Q: The target is a helix-turn-helix transcriptional regulator from Roseateles sp., possibly just one domain of it: MPAKAVLLSDPLQHLWGQVSERVREARLRRNMTAEQVAKEAGITRVTLHRLEQGDPSVTVATFLKVLDALRLSQDLAEVAEDLERRTPGERLPPRRMPARIRVEDYPQLRQIAWHIHEPGATVSPQEALELYERNWRHVDQALVIPKERALIDKLVATVGKGVFLV

The starting minibinder, our first reference, is: SDPRIEAGKRLIRRFMRENPNLTKFQKKQLQGNIDFLDDLEGDEGFEALFAELMPLIYRVMALIERKNQ

Predicted structure:
């Protein structure tokens, strides 16, 4: 028996649809077929199709397995993080910065690091911060995607120790 | 091409013509199912995938009709 239809409110469906679209885009960017991802995730191609279409009735297990197959499960570590301080006045330590940053994942960084053209090229957090600082006037603020804004903020908070030298 | 693929695509296209006020998301969802049917052409798993897919297409259509009433 097919499960009952699941409906989300329009705003939630929109947000879920954006996540679903990014899942599909991540698969395509990796040059993976739907068959390859479905096999790796242990699901059918139709189930993967449902996820990529923004069907809200896919199981959490399906969603997690697909993220894992795409090596995106680390994105979950930031979900439901409450950034409010637990004790007034107490400062939380900055979150740990990854050792290497893939330039191609960040559009403005890629643009300002045009001299780094190797596929899969990475920079250290210090190098990334310096690139943003030195080239800040060339960064199009309107085109900084949320993932890149988060990177810049984290770089300033960790490597920059709260100082952004622009 | 397989007549079941063509019949499925006709069903979806007819639904889209009969429902001209589809949202951008609804249009994308229905077109995605047309594209998936096309991708089944010559697939060794056609029978199982088609049998799994068609009830989901009908469910999508039913949800769209219910939401638009």
């Amino acid at each position: 028996m097919p499960a009952k239809a699941v409906l989300l409110s329009d705003p939630l469906q929109h947000l879920w649809g954006q996540v679903s679209e990014r899942v599909r885009e991540a698969r395509l960017r990796r040059n993976m077929t739907a068959e390859q991802v479905a096999k790796e995730a242990g699901i059918t191609r139709v189930t993967l199709h449902r996820l990529e279409q923004g069907d809200p009735s896919v199981t959490v297990a399906t969603f997690l397995k697909v993220l894992d197959a795409l090596r995106l499960s680390q994105d979950l570590a930031e979900v439901a993080e409450d950034l409010e301080r637990r004790t007034p006045g107490e400062r939380l330590p900055p979150r740990r910065m990854p050792a290497r940053i893939r330039v191609e994942d960040y559009p403005q960084l890629r643009q300002i690091a045009w001299h780094i053209h190797e596929p899969g090229a990475t920079v250290s957090p210090q190098e990334a911060l310096e690139l943003y600082e030195r080239n800040w006037r060339h960064v199009d603020q309107a085109l900084v995607i949320p993932k890149e804004r988060a990177l810049i903020d984290k770089l300033v908070a960790t490597v920059g120790k709260g100082v952004f030298l622009v | 091409s397989d007549p079941r693929i063509e019949a499925g695509k006709r069903l979806i296209r007819r639904f889209m013509r009969e429902n001209p006020n589809l949202t951008k998301f609804q249009k994308k969802q229905l077109q995605g199912n047309i594209d998936f049917l096309d991708d089944l052409e010559g697939d060794e798993g056609f029978e199982a995938l088609f049998a799994e897919l068609m009830p989901l297409i009908y469910r999508v259509m039913a949800l769209i009709e219910r939401k638009n009433q």

A: All structures and outcomes here come from computation, and none is an experimental measurement.

Q: Binder Leu49 packs against target Arg45 and Val46, while binder Glu52 hydrogen-bonds to target Thr44 and rests on Thr44 and Val46. In what direction, if any, would L49G+E52S move predicted binding?

A: Sharply downward. No reliable binding pose emerges. Shortening both side chains probably uncovers target Val46, and glycine may also loosen the binder's third helix.

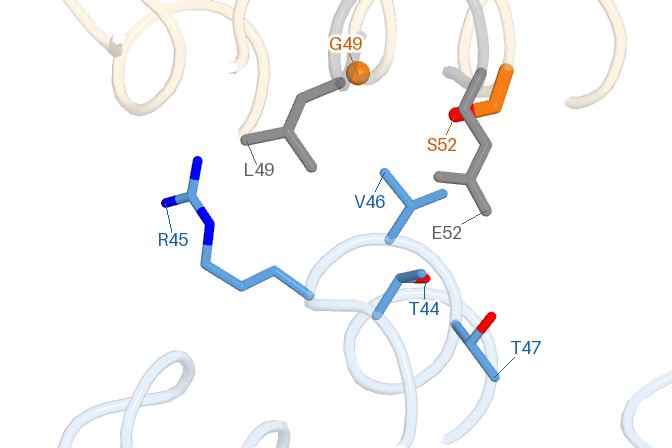
L49G+E52S beside target Thr44, Arg45 and Val46, with old side chains gray, new ones orange and target residues blue. Each close-up shows one of several predicted models, with close polar atoms joined by dashes; a bond that most other predictions lack is treated as absent in the text.

Q: Binder Phe36, in the second helix, lies against target Arg45, Val46 and His49. Binder Arg59 touches target Ala3 and hydrogen-bonds to its backbone. Give me a call on F36W+R59M: keep, cut, or indifferent?

A: Cut; predicted binding is much worse, and the complex cannot be modelled with confidence. Tryptophan may be too bulky here, though either substitution could be responsible.

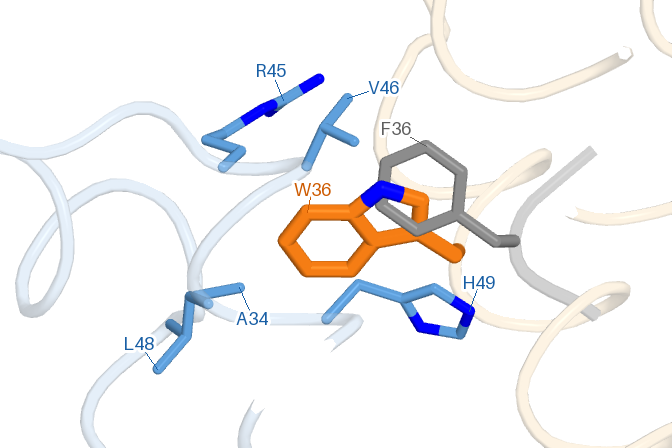
F36W beside target Arg45, Val46 and His49.

Q: Binder Gly45, in a loop, has no steady contact, and Arg59 holds target Ala3. For G45E+R59E, which way does predicted binding change?

A: Strongly upward, so this mutant becomes the reference. Binder Glu45 forms a salt bridge with target Arg45, which binder Asp43 already engages. Glu59 only grazes target Ala5, and binder Lys67 gains packing on target Leu7. The added charge pair is a plausible cause, but its effect is not isolated.

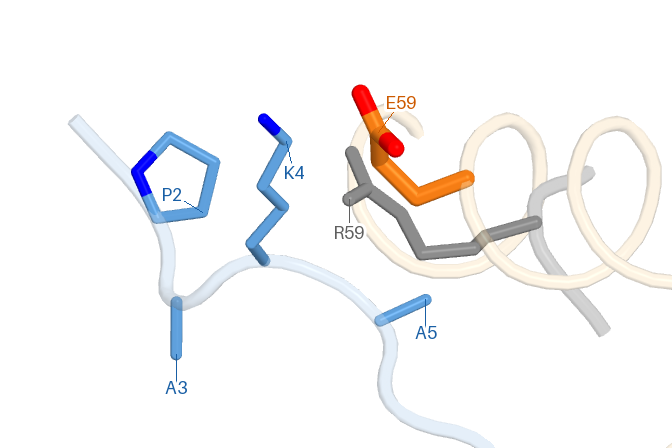
R59E near target Ala3 and Ala5.

Q: Binder Lys28 pairs with target Glu21 and makes a backbone hydrogen bond with target Gln53. Binder Asn33 hydrogen-bonds to target His49, Asp43 pairs with target Arg45, and Leu49 covers target Arg45 and Val46. In which direction does K28R+N33V+D43E+L49A push predicted binding?

A: Far downward, leaving no trustworthy pose. Valine's side chain cannot hydrogen-bond and alanine offers little packing surface, but the blame cannot be divided among four substitutions.

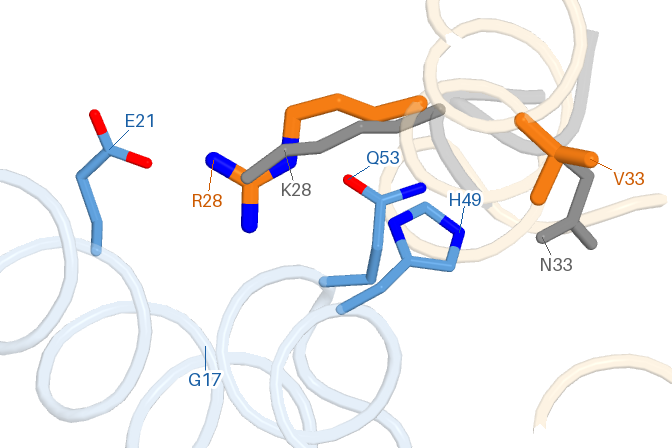
K28R and N33V, laid onto the reference pose, near target Glu21, His49 and Gln53.

Q: Binder Asp43 and Glu45 both form salt bridges with target Arg45. Can you tell me whether D43E+E45Q damages the modelled interface?

A: Yes, binding likely suffers. Gln45 makes no lasting contact. Glu43 keeps its bridge but comes close to target Glu35, and binder Lys28 loses target Glu21. Fewer charge pairs and some repulsion probably explain the decline.

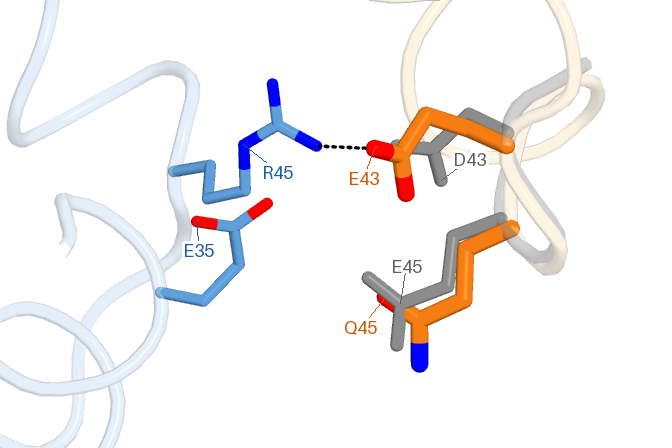
D43E+E45Q near target Glu35 and Arg45.

Q: In the binder's third helix, Leu56 rests on target Arg50, and Leu63 on target Ala5, Val6 and Leu7. Binder Asp38 and Met61 have no steady contacts. Which way, if any, would D38E+L56Y+M61F+L63V move predicted binding?

A: Upward, and all four carry forward. Tyr56 packs on target Arg50 and Asp55 and hydrogen-bonds to target Gln53 and Asp55. Binder Asn33 also gains a bond to that Gln53. Val63 retains only target Ala5, while Glu38 and Phe61 remain out of contact. Tyrosine is the likeliest contributor, since its ring preserves packing while its hydroxyl can reach polar neighbors.

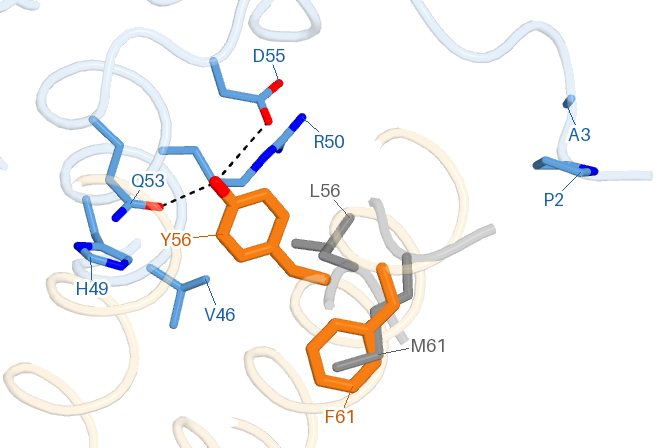
L56Y and M61F, with target Arg50, Gln53 and Asp55.

Q: Binder Leu53 sits against target Val46, and binder Arg66 brushes target Ala5 and Leu7. What is your call on L53R+R66M: keep, cut, or indifferent?

A: Cut; predicted binding falls steeply, with no dependable pose. Arginine at 53 would put a charge against a nonpolar valine and near the target's arginines, which is probably the larger problem.

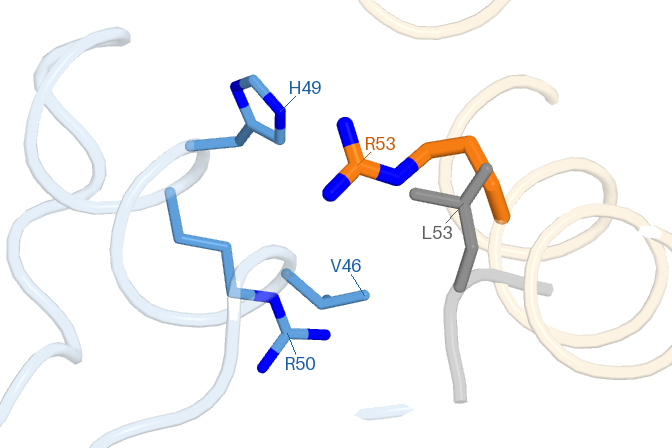
L53R near target Val46, His49 and Arg50.

Q: Binder Leu49 now leans on target Arg45, and binder Glu52 still has its hydrogen bond to target Thr44 and its packing on Thr44 and Val46. For L49E+E52V, indicate the direction of any predicted change.

A: Downward: modelled binding deteriorates greatly. Glu49 forms a salt bridge with target Arg45, but binder Glu45 loses its own. Val52 touches only target Val46, which binder Leu53 no longer packs against. The new bridge apparently just replaces an old one, while the hold on Thr44 is lost.

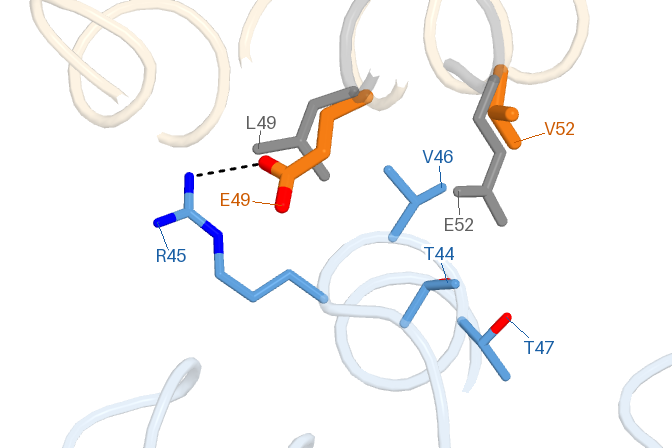
L49E+E52V beside target Thr44, Arg45 and Val46.

Q: Binder Arg14, in the first helix, has no steady contact, and Arg66 only skims target Ala5 and Leu7. In which direction does R14E+R66I push predicted binding?

A: Upward, making this the new reference. Glu14 stays out of contact and Ile66 just grazes target Leu7, while binder Lys67 gains a hydrogen bond to the backbone of target Leu8. The substituted residues' own contacts do not explain the gain. Less positive charge may suit this arginine-bearing site.

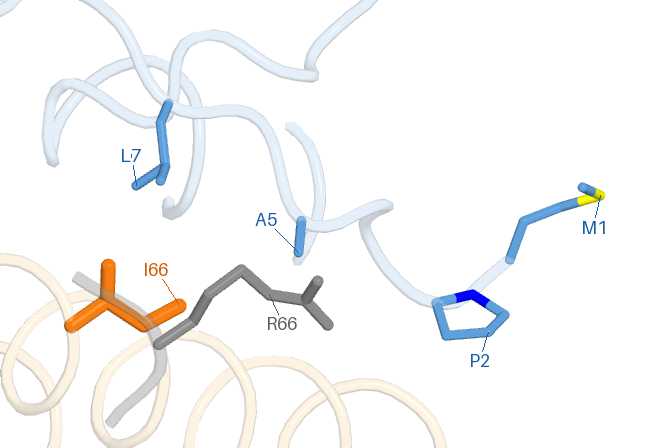
R66I near target Ala5 and Leu7.

Q: Binder Asn33 hydrogen-bonds to target His49. Binder Lys67 packs on target Leu7, bonds to the Leu8 backbone and pairs with Asp10. Does N33S+K67M damage the modelled interface?

A: Yes, binding likely suffers badly. Ser33 preserves the bond to His49, but Met67 keeps only the Leu7 packing, and binder Tyr56 loses its bond to target Gln53. This suggests that lysine's charged tip matters, since methionine mimics only its nonpolar stem.

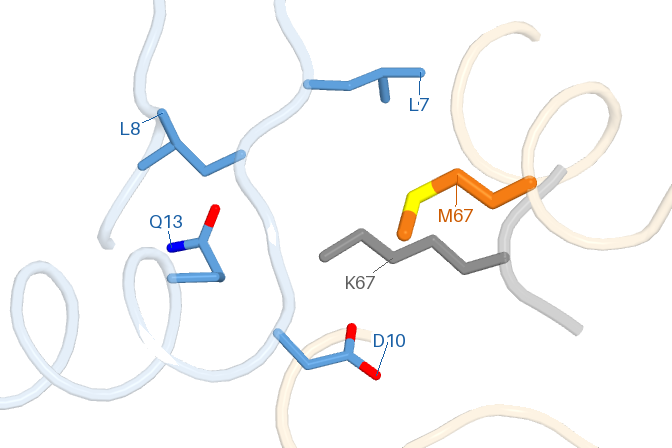
K67M near target Leu7, Leu8 and Asp10.

Q: Binder Lys28 pairs with target Glu21, and binder Glu52 holds target Thr44 and Val46. In what direction, if any, would K28R+E52V move predicted binding?

A: Steeply downward. Arg28 stays positive yet loses the salt bridge, merely brushing Glu21 and nearby target residues. Val52 again gives up Thr44, and binder Leu53 again comes off target Val46. That repetition points toward valine at 52, though both substitutions may hurt.

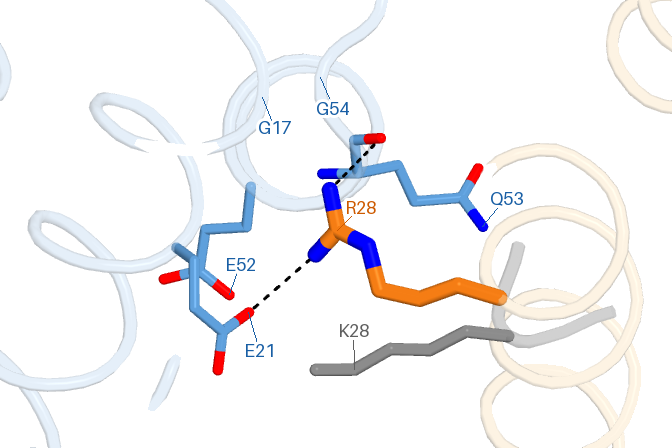
K28R near target Gly17, Glu21 and Gln53.

Q: Binder Leu49 covers target Arg45 and Val46, next to Glu52 on target Thr44 and Val46. Keep, cut, or indifferent on L49Q+E52N?

A: Cut; predicted binding worsens greatly. Gln49 retains only Arg45, and Asn52 only Val46. Binder Glu45 loses its salt bridge, and a new one between binder Glu59 and target Arg50 does not compensate. Asparagine can hydrogen-bond, but may lack the reach or charge to hold Thr44.

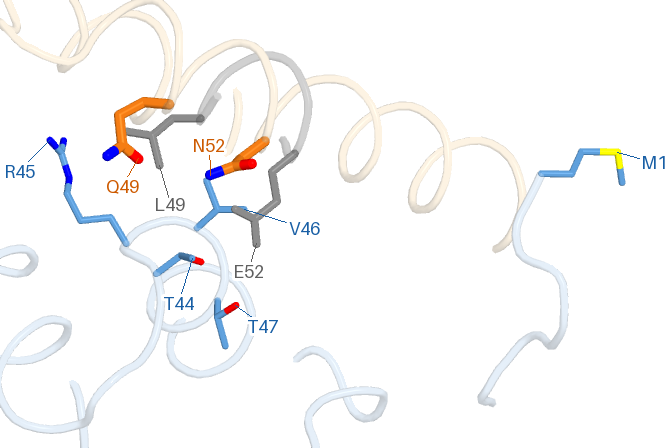
L49Q+E52N beside target Thr44, Arg45 and Val46.

Q: Binder Glu52 bonds to target Thr44 and packs on Thr44 and Val46, while binder Ile66 hardly touches target Leu7. Which way does predicted binding go for E52Y+I66Q?

A: Downward, by a wide margin. Gln66 packs on Leu7 and Tyr52 on Val46, but the contact with Thr44 disappears. A large ring with a hydroxyl seems a poor stand-in for glutamate's carboxylate.

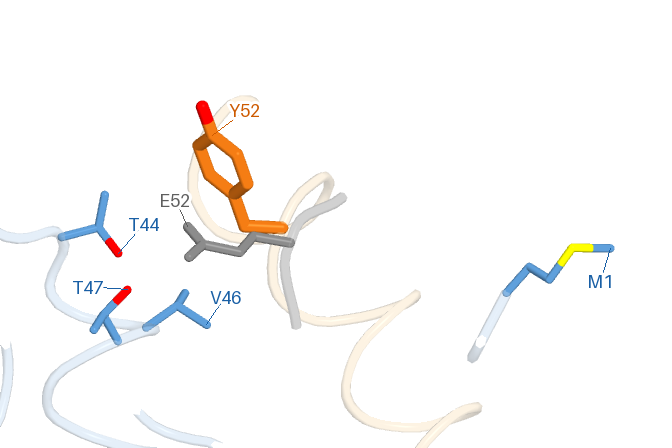
E52Y near target Thr44 and Val46.

Q: Binder Phe36 spans target Arg45, Val46 and His49, and binder Lys67 engages target Leu7, Leu8 and Asp10. In which direction does F36H+K67Y push predicted binding?

A: Far downward. The smaller, more polar His36 loses Arg45. Tyr67 keeps Leu7 and hydrogen-bonds to Asp10, but has neither the salt bridge nor the Leu8 bond. Binder Glu45 also ends up near the like-charged target Glu35. Any of these changes could contribute.

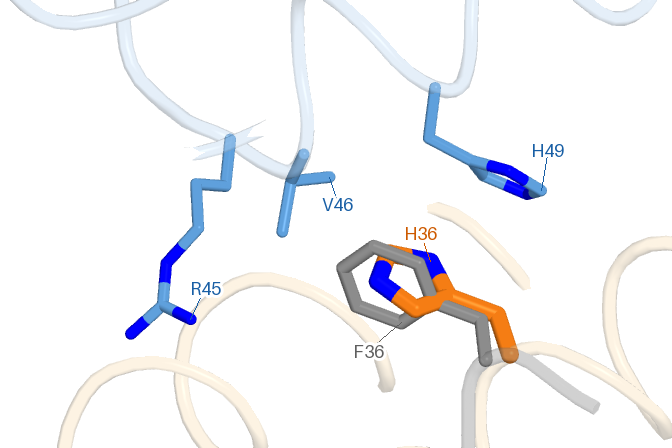
F36H beside target Arg45, Val46 and His49.

Q: Binder Asp43 pairs with target Arg45, and Glu52 contacts target Thr44 and Val46. Can you tell me whether D43E+E52D harms the modelled interface?

A: Yes, binding likely suffers severely. The pose shifts: Glu43 has no stable contact, Asp52 lies against target Arg50 instead, and binder Leu53 leaves target Val46. Both charges are preserved, so side-chain length appears to matter at one or both positions.

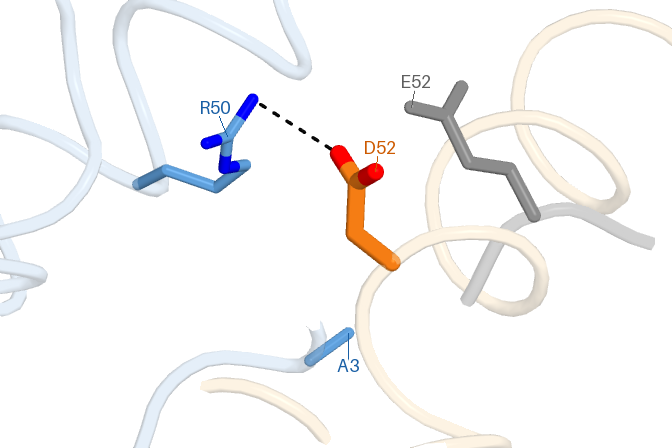
E52D near target Ala3 and Arg50, with the reference binder laid onto the mutant's pose.

Q: Binder Phe36 packs on target Arg45, Val46 and His49, and binder Glu45 pairs with that arginine. Glu52 holds target Thr44 and Val46, while Tyr56 rests on target Arg50 and Asp55 and bonds to Gln53. How, if at all, would F36L+E45R+E52D+Y56I move predicted binding?

A: Sharply downward, and no convincing pose is found. Two aromatic rings are removed, an acid is shortened, and a positive charge replaces a partner of target Arg45. Each is a plausible liability.

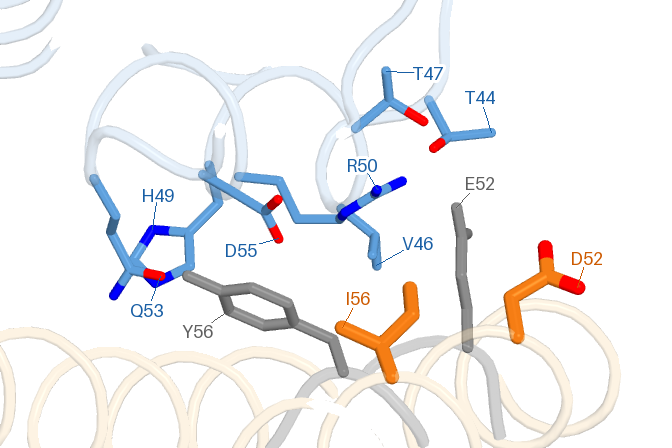
E52D and Y56I near target Thr44, Val46, Arg50, Gln53 and Asp55.

Q: Binder Val63 lightly touches target Leu7, and Lys67 contacts target Leu7, Leu8 and Asp10. Your call on V63M+K67N: keep, cut, or indifferent?

A: Cut; predicted binding worsens. Met63 packs on target Ala5, Val6 and Leu7, but Asn67 keeps only Leu7. The extra packing apparently cannot repay the lost salt bridge and backbone bond.

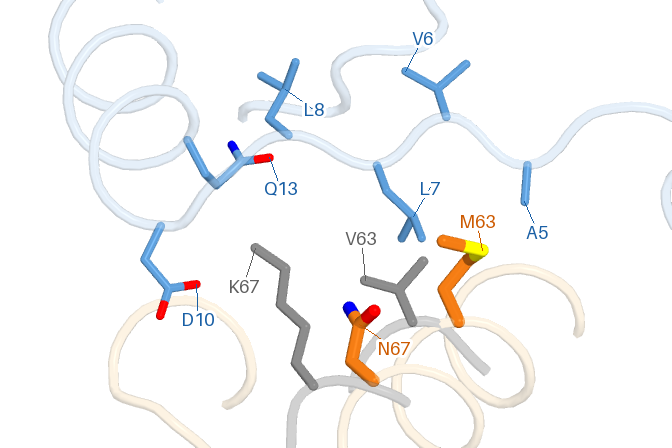
V63M+K67N near target Ala5, Val6, Leu7, Leu8 and Asp10.

Q: Which design is best overall?

A: The reference carrying R14E+D38E+G45E+L56Y+R59E+M61F+L63V+R66I has a confidently modelled interface and is predicted to bind far better than the start: SDPRIEAGKRLIREFMRENPNLTKFQKKQLQGNIDFLEDLEGDEEFEALFAELMPYIYEVFAVIEIKNQ

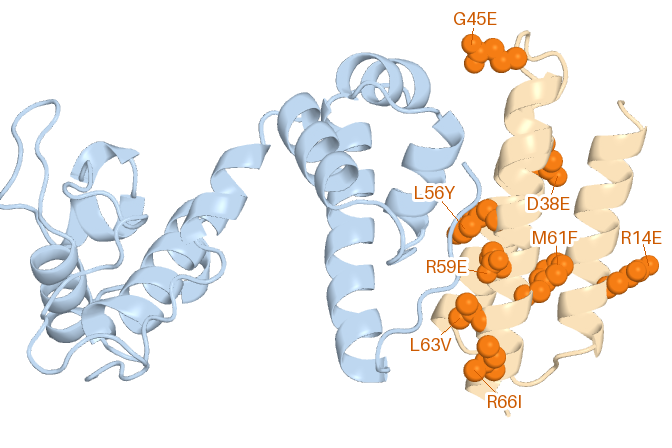
The final complex, with the target pale blue, the binder pale orange and side chains that differ from the start as orange spheres.

Q: What does this target want from a binder?

A: The predictions favor nonpolar cover around target Val46, supplied by binder Phe36, Leu49 and Leu53, with Glu52 hydrogen-bonding to target Thr44. They favor two acids, binder Asp43 and Glu45, facing target Arg45, and a tyrosine at 56 that packs on target Arg50 and Asp55 and bonds to Gln53. At the edges, binder Lys28 pairs with target Glu21, Gln29 makes a backbone hydrogen bond with target Gln53, and Asn33 bonds to target His49. Binder Lys67 uses its stem on target Leu7 and its polar end near Leu8 and Asp10.

Substitutions always came in groups, so single effects remain inferences. Still, the predictions argue against replacing binder Glu52 or Lys67, shrinking or adding polarity to the residues around target Val46, enlarging binder Phe36, and removing the charge at binder position 45. Even swaps that preserve charge deserve caution, because these polar contacts appear to depend on reach and geometry too.